Shaping a minibinder for a bacterial globin

The target is a globin from Actinomycetota, or possibly one domain of it: MKQPSENQESAPGSLHELVGNQWFVDLVERFYQGIESDPLLRPMYPEDLTDSKKWLTLFLQQYWGGQHKYQELRGHPQLRMRHMPFEISSAESIAWMKHMTFAVKQGELPLEIEENVLEYFAKTAEHMINKNETGLIL

The starting design is a helical minibinder of 73 residues: QTIAELYGQVPPQLLDLVPMMVPAYLDETEGMSPGEREARFQEMAEQMEEIVGDSEDFRESLSLMRRIVELAQ

Structure prediction before any mutation:
């Protein structure tokens, strides 16, 4: 199975072009170090994290290689998905976001880019923990 | 089945990936026609297959994701 190469094409101006593949590998490693040490989150994950890390890394490399990925997050409030509940409580969502925030902040991004990246992950964390069956966000 | 029950069935190795892909899909397809949403879902499915490979976990997760997005629409 072929890994993405350092010559993986990405859109000009994308975060992936700016930081490269290794930045995402390191991000995911830092994130999972937090997960591994968190007694609230660790039990939800498999004993072997190899695939979890690999798949998340590959997804983030591809997602942030899109032409609009950090420039298109500005200013538009994302609607919380109606029935996007995950059986993770609000405590788990907060803990998840705390570990991701730490991992991103160690990545030495320019502040404006860092804020956009964190906004994406904050929206993800909200969707992971939403138990509201009506789905009304507004 | 509720969306919460469907997320609870996601294989543990995909615990982070599915919650990242589904909300991104729903956000990106807001306002699209049903045909456009289906085309975008197929693109997401192809991306996921490239990442995780064709496996029982992949097929189960994809089935769950389709059911979740249908309920969330």

All structures and effects described here come from a structural model, so they are plausible predictions that no experiment has checked.

The binder leads with its second helix. Its D16 hydrogen-bonds to target Y32, Y45 and W96, while its M20 lies against target L56, F59, W96, F121 and T124. Binder Q13, L14, I51 and V52 gather around target W55. Each variant is compared with the parent sequence, the best design so far.

What follows from D to K at position 16 and Q to R at position 47? Binder D16 makes the hydrogen bonds just described, and Q47 grazes target F59 and Q62. The variant is predicted to be severely damaging, with no reliable pose. Long, positive lysine probably cannot replace aspartate as a hydrogen-bond acceptor, though arginine may contribute.

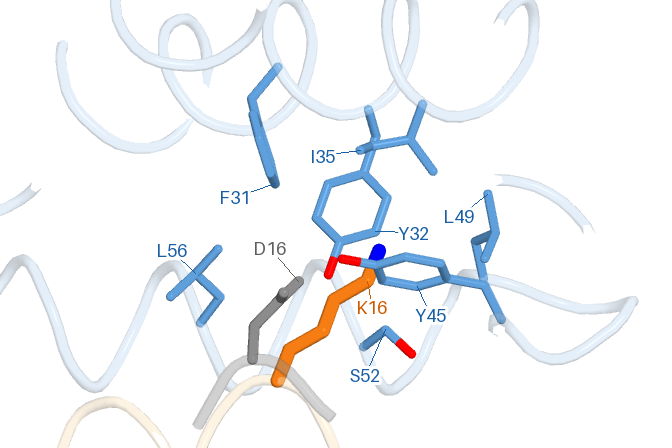
D to K at position 16, overlaid on the earlier pose near target Y32, Y45 and L56, with the old side chain gray, the new orange and target residues blue. Throughout, dashed lines are the polar contacts of just the one model drawn; the discussion ignores those that don't recur across predictions.

How about Y to L at position 7 and Q to S at position 13? Tyrosine has no lasting contact, and glutamine rests on target W55. The pair is predicted to be tolerated. Leucine reaches target H127, while serine keeps W55 and bonds to target S52 through a backbone group, without displacing the parent sequence.

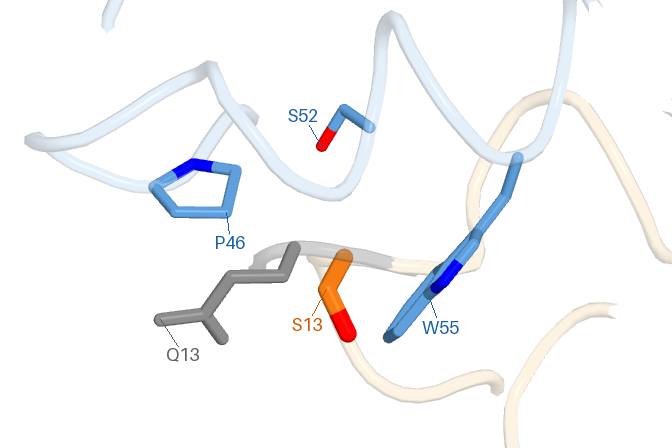
Q to S at position 13, beside target P46, S52 and W55.

What about D to E at position 27, E to D at 28 and Q to N at 47? Their contacts are faint: target Q78 for position 27, nothing steady for 28, and target F59 and Q62 for 47. These changes are predicted to be neutral. The longer binder E27 forms a salt bridge with target K123, but exposed charge pairs often add little.

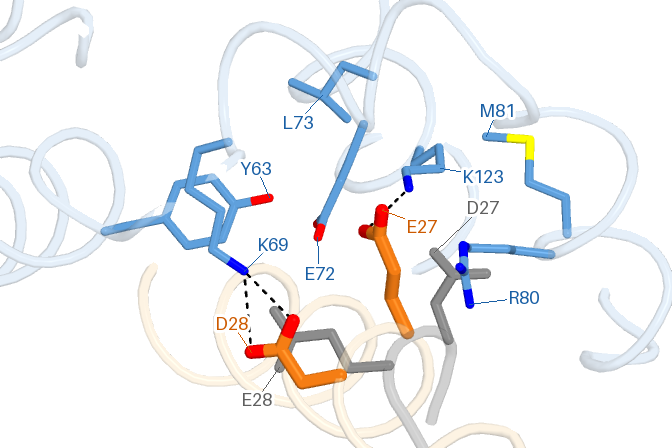
D to E at position 27 and E to D at 28, near target K69 and K123.

What comes of P to T at position 19, P to F at 23 and E to R at 49? The prolines touch target M128 and H127 respectively, while glutamate is free. The variant is predicted to be advantageous and becomes the parent sequence. The binder shifts, F23 meets target M81 and M84, and binder E30 pairs with target R80. Threonine and arginine make no steady contact, so greasy packing by the ring is a plausible, unisolated cause.

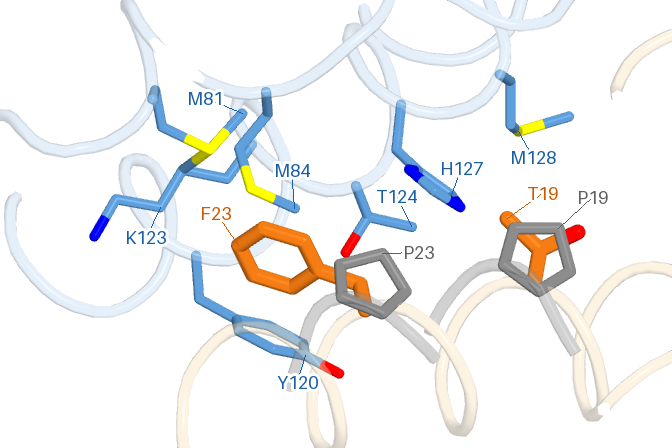
P to F at position 23 and P to T at 19, with target M81, M84, H127 and M128.

Do A to Q at position 4 and L to A at 15 matter? The old residues only brush target E87 and M44 respectively. Both changes together are predicted to be tolerated and are not kept. Neither replacement holds a contact, and binder E30 loses its salt bridge, suggesting that it is dispensable.

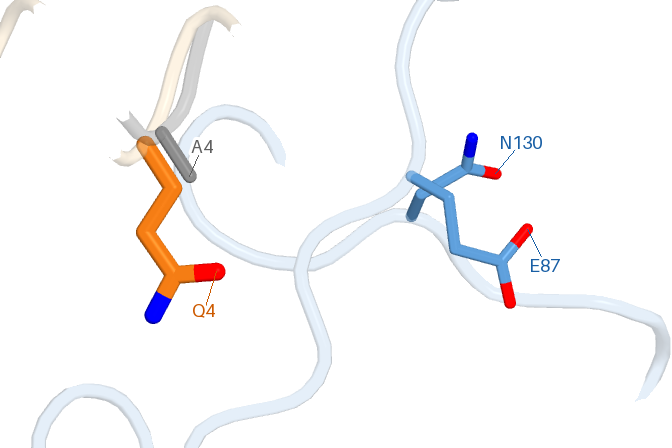
A to Q at position 4, near target E87 and N130.

What happens with Q to M at position 13, T to S at 19 and V to L at 52? Glutamine touches target S52 and W55, threonine is free, and valine rests on W55. The combination is predicted to be strongly damaging. Methionine adds target P46, serine reaches target M128, and leucine keeps W55. However, the shifted binder loses Q47's hold on target F59 and Q62, perhaps because of crowding around W55.

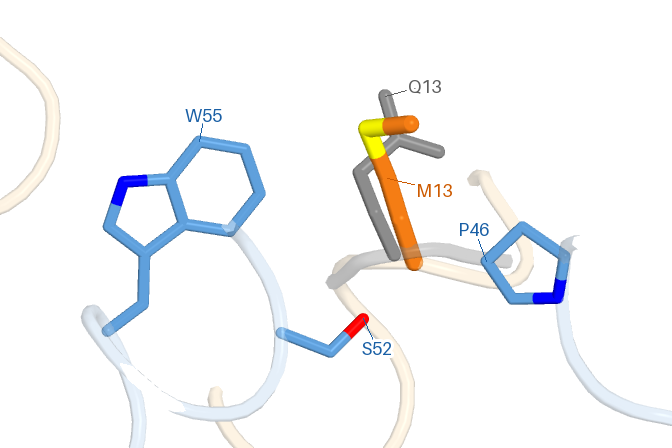
Q to M at position 13, with target P46, S52 and W55.

And L to G at position 26 with E to R at 30? Leucine has no stable partner, while glutamate pairs with target R80. This is predicted to be tolerated, leaving the parent sequence in place. Arginine merely skims target H83, again suggesting that the salt bridge matters little.

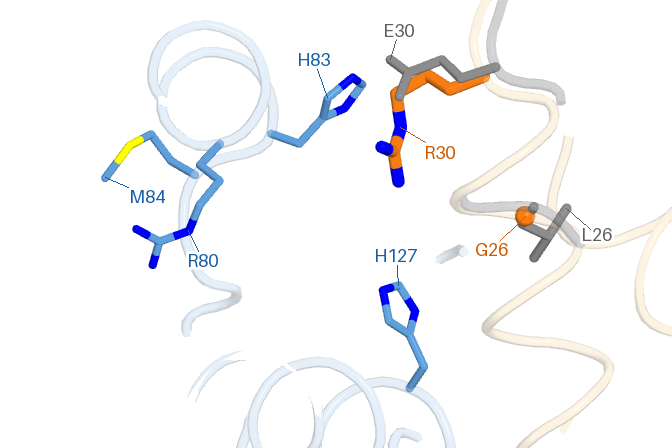
E to R at position 30 and L to G at 26, near target R80, H83 and M84.

How do Y to G at position 7, D to F at 16 and Q to Y at 47 fare? Tyrosine is free, aspartate bonds to target Y32, Y45 and W96, and glutamine contacts target F59 and Q62. The variant is predicted to be very damaging. Binder Y47 still bonds to Q62, and F16 lies against target Y45, W96 and M128. Its ring cannot make aspartate's hydrogen bonds, a likely cost, while glycine may loosen the first helix.

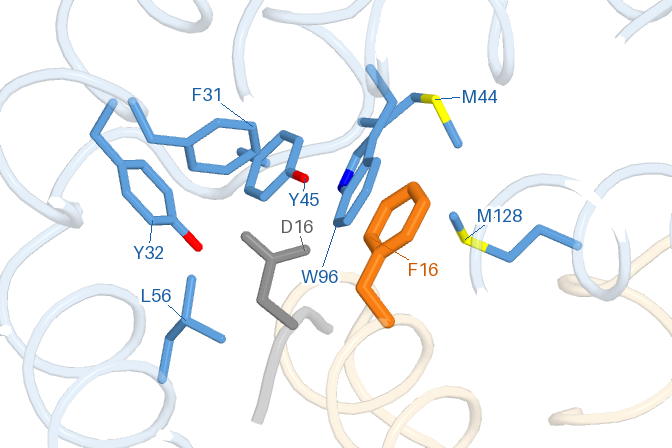
D to F at position 16, among target Y32, Y45, W96 and M128.

What do T to P at position 19 and E to K at 28 bring? Threonine lacks a steady contact, and glutamate pairs with target K69. The result is predicted to be advantageous, giving a new parent sequence. Lysine finds no partner, but the restored proline regains target M128. Binder I3 and Y7 now reach target H127, and F23 rests on target Y120, K123 and T124. This reseating may explain the gain, though either change could drive it.

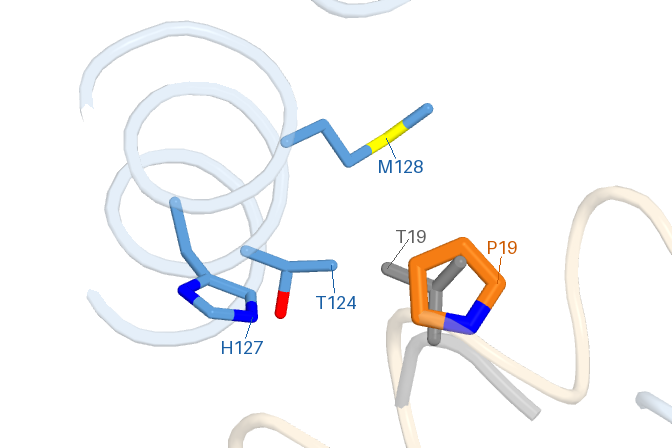
T to P at position 19, beside target T124, H127 and M128.

What of Y to F at position 7, F to Y at 23 and V to L at 52? Binder Y7 bonds to target H127 and touches M128, F23 sits as just described, and V52 meets target W55. These swaps are predicted to be damaging. Positions 23 and 52 keep their partners, but F7 only grazes target N132. Losing its hydroxyl may help unseat the first helix.

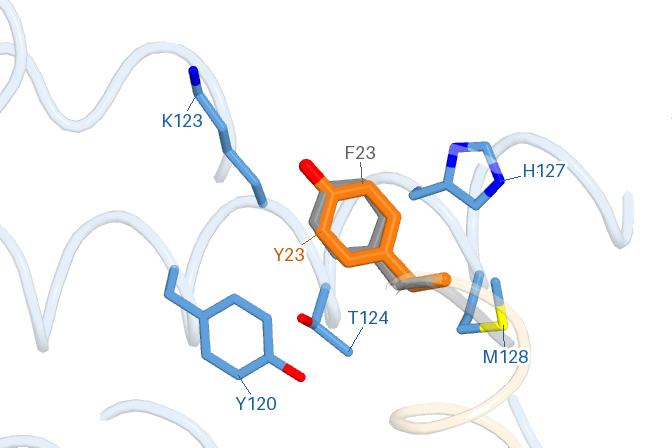
F to Y at position 23, against target Y120, K123, T124 and H127.

Do I to L at position 3 and D to S at 54 make a difference? Isoleucine leans on target H127, while aspartate has no regular partner. They are predicted to be tolerated and are not adopted. Leucine makes only glancing contact and serine none, so both sites seem peripheral.

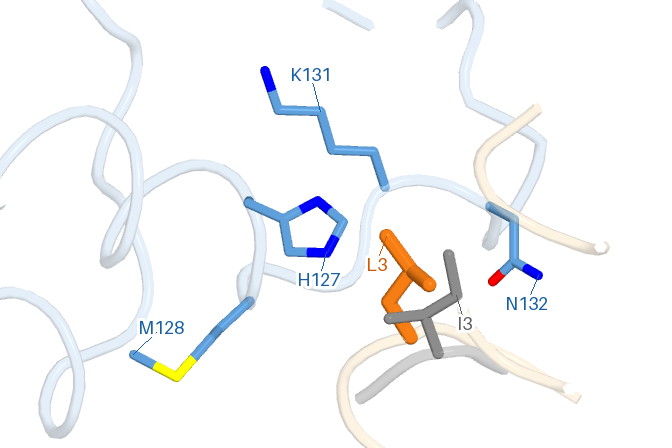
I to L at position 3, near target H127 and M128.

How does Q to E at position 13 combine with D to S at 16? Glutamine contacts target S52 and W55, and aspartate bonds to target Y32, Y45 and W96. The pair is predicted to be damaging. Glutamate keeps its neighbors, and serine preserves the hydrogen bonds but loses packing against target F31 and Y45. Serine may underfill the site, or the relocated charge may be unfavorable.

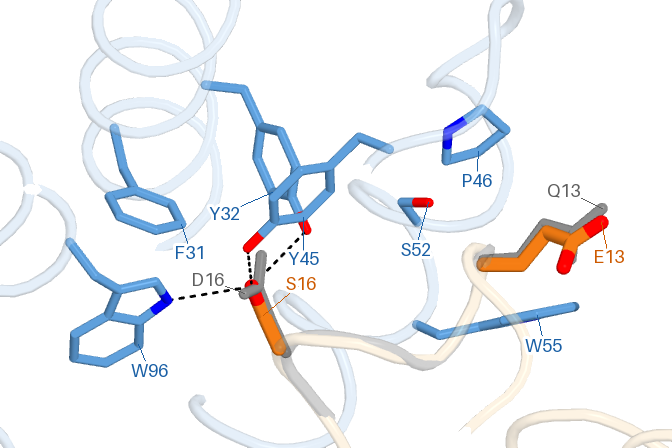
D to S at position 16 and Q to E at 13, with target Y32, Y45, W55 and W96.

What results from D to W at position 16 and M to I at 20? Aspartate holds its polar site, while methionine nestles among target L56, F59, W96, Y120, F121 and T124. The variant is predicted to be severely damaging, and its placement is uncertain. Bulky tryptophan and branched isoleucine may both fit poorly.

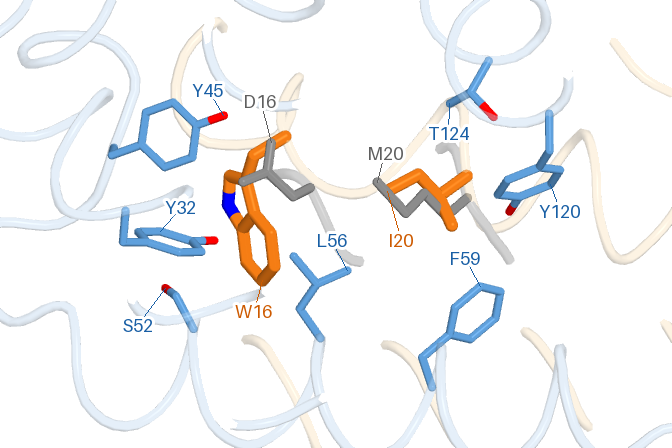
M to I at position 20 and D to W at 16, near target Y32, Y45, F59 and T124.

What about D to A at position 16, V to W at 22 and R to W at 49? Aspartate has its usual bonds, valine touches target H127, and arginine lies near the like-charged target K2. This set is predicted to be highly damaging, yielding no dependable pose. Alanine's inability to replace those bonds is a likely factor, though the tryptophans could also interfere.

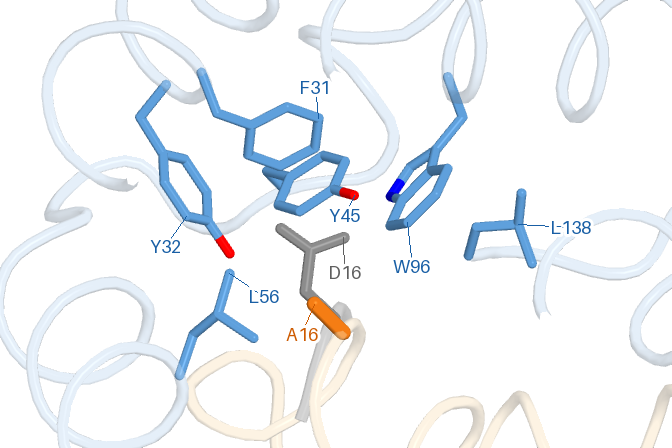
D to A at position 16, among target Y32, Y45 and W96.

How do L to A at position 14 and F to L at 23 play out? Leucine touches target W55, and phenylalanine covers target Y120, K123 and T124. Together they are predicted to be strongly damaging. Alanine still meets W55, but binder L23 trades Y120 for H127, and binder I3 and Y7 lose contacts. Smaller side chains may support the pose less well.

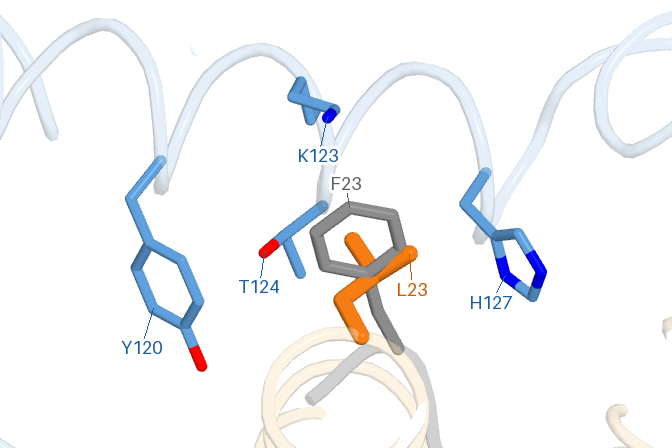
F to L at position 23, by target Y120, K123, T124 and H127.

What happens with D to I at position 16 and M to Q at 20? Aspartate bonds to target Y32, Y45 and W96, and methionine fills the neighboring hydrophobic site. The exchange is predicted to be very damaging. Isoleucine packs without hydrogen bonds, while glutamine bonds to target Y120 but loses L56 and W96. Each site probably receives the opposite of its preferred polarity.

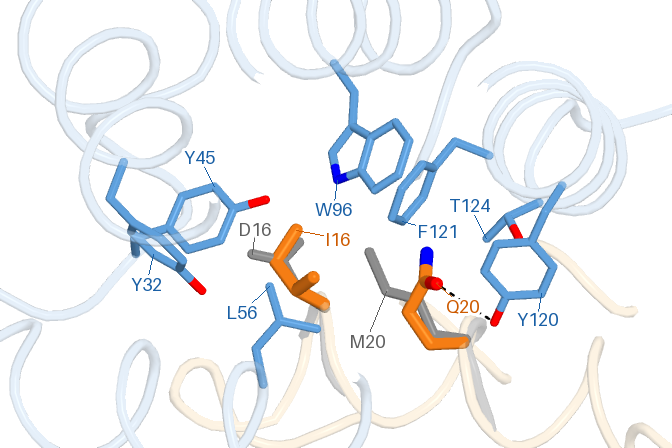
M to Q at position 20 and D to I at 16, with the old binder overlaid on the new pose near target Y45, W96 and Y120.

What follows Y to L at position 7, P to F at 19 and A to N at 72? Tyrosine holds target H127 and M128, proline touches M128, and alanine brushes H127. The variant is predicted to be damaging. Phenylalanine reaches target F86, I88, W96 and M97, and asparagine bonds to the backbone of target P85. Yet binder L7 leaves H127 and M20 loses target Y120, so the new contacts apparently cost a better seating.

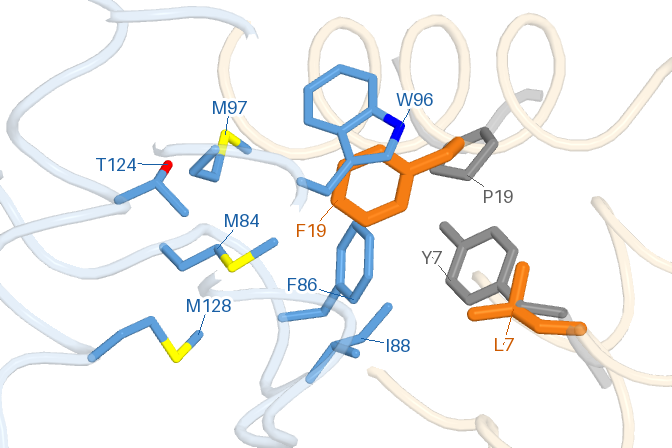
P to F at position 19 and Y to L at 7, near target F86, I88, W96 and M128.

How about I to F at position 3 and I to A at 51? The first isoleucine touches target H127, and the second spans target W55, L58 and F59. The changes are predicted to be severely damaging. Phenylalanine adds target M84 and F86, but alanine retains only L58, and binder Q47 loses its contacts. Hollowing out this patch probably outweighs the added ring.

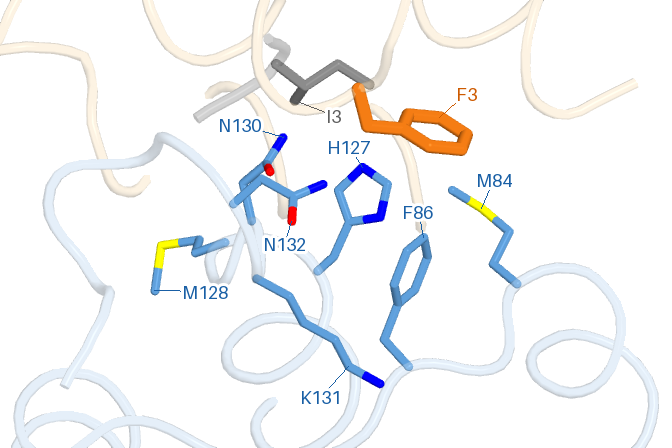
I to F at position 3, with target M84, F86 and H127.

The best design overall carries P to F at position 23, E to K at 28 and E to R at 49. It is predicted, with a confidently modelled interface, to be strongly advantageous relative to the start: QTIAELYGQVPPQLLDLVPMMVFAYLDKTEGMSPGEREARFQEMAEQMREIVGDSEDFRESLSLMRRIVELAQ

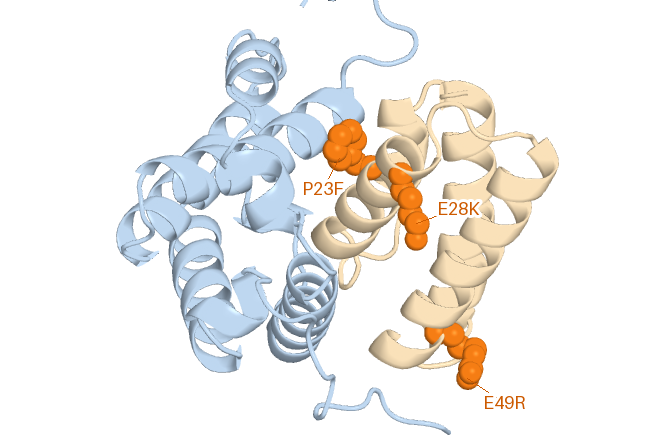
The final complex, with the target pale blue, the binder pale orange and side chains differing from the start as orange spheres.

The predictions favor a compact hydrogen-bond acceptor, ideally aspartate, at binder position 16, facing target Y32, Y45 and W96. They favor flexible, nonpolar methionine at 20, phenylalanine at 23 against target Y120, K123 and T124, and proline at 19 with tyrosine at 7 beside target H127 and M128. Around target W55 and F59, they favor keeping binder L14, I51 and V52 at their present sizes. Because changes came in groups, these individual preferences are inferences. The model argues against bulky, nonpolar or positive residues at 16, trimming the hydrophobic anchors, and relying on peripheral salt bridges.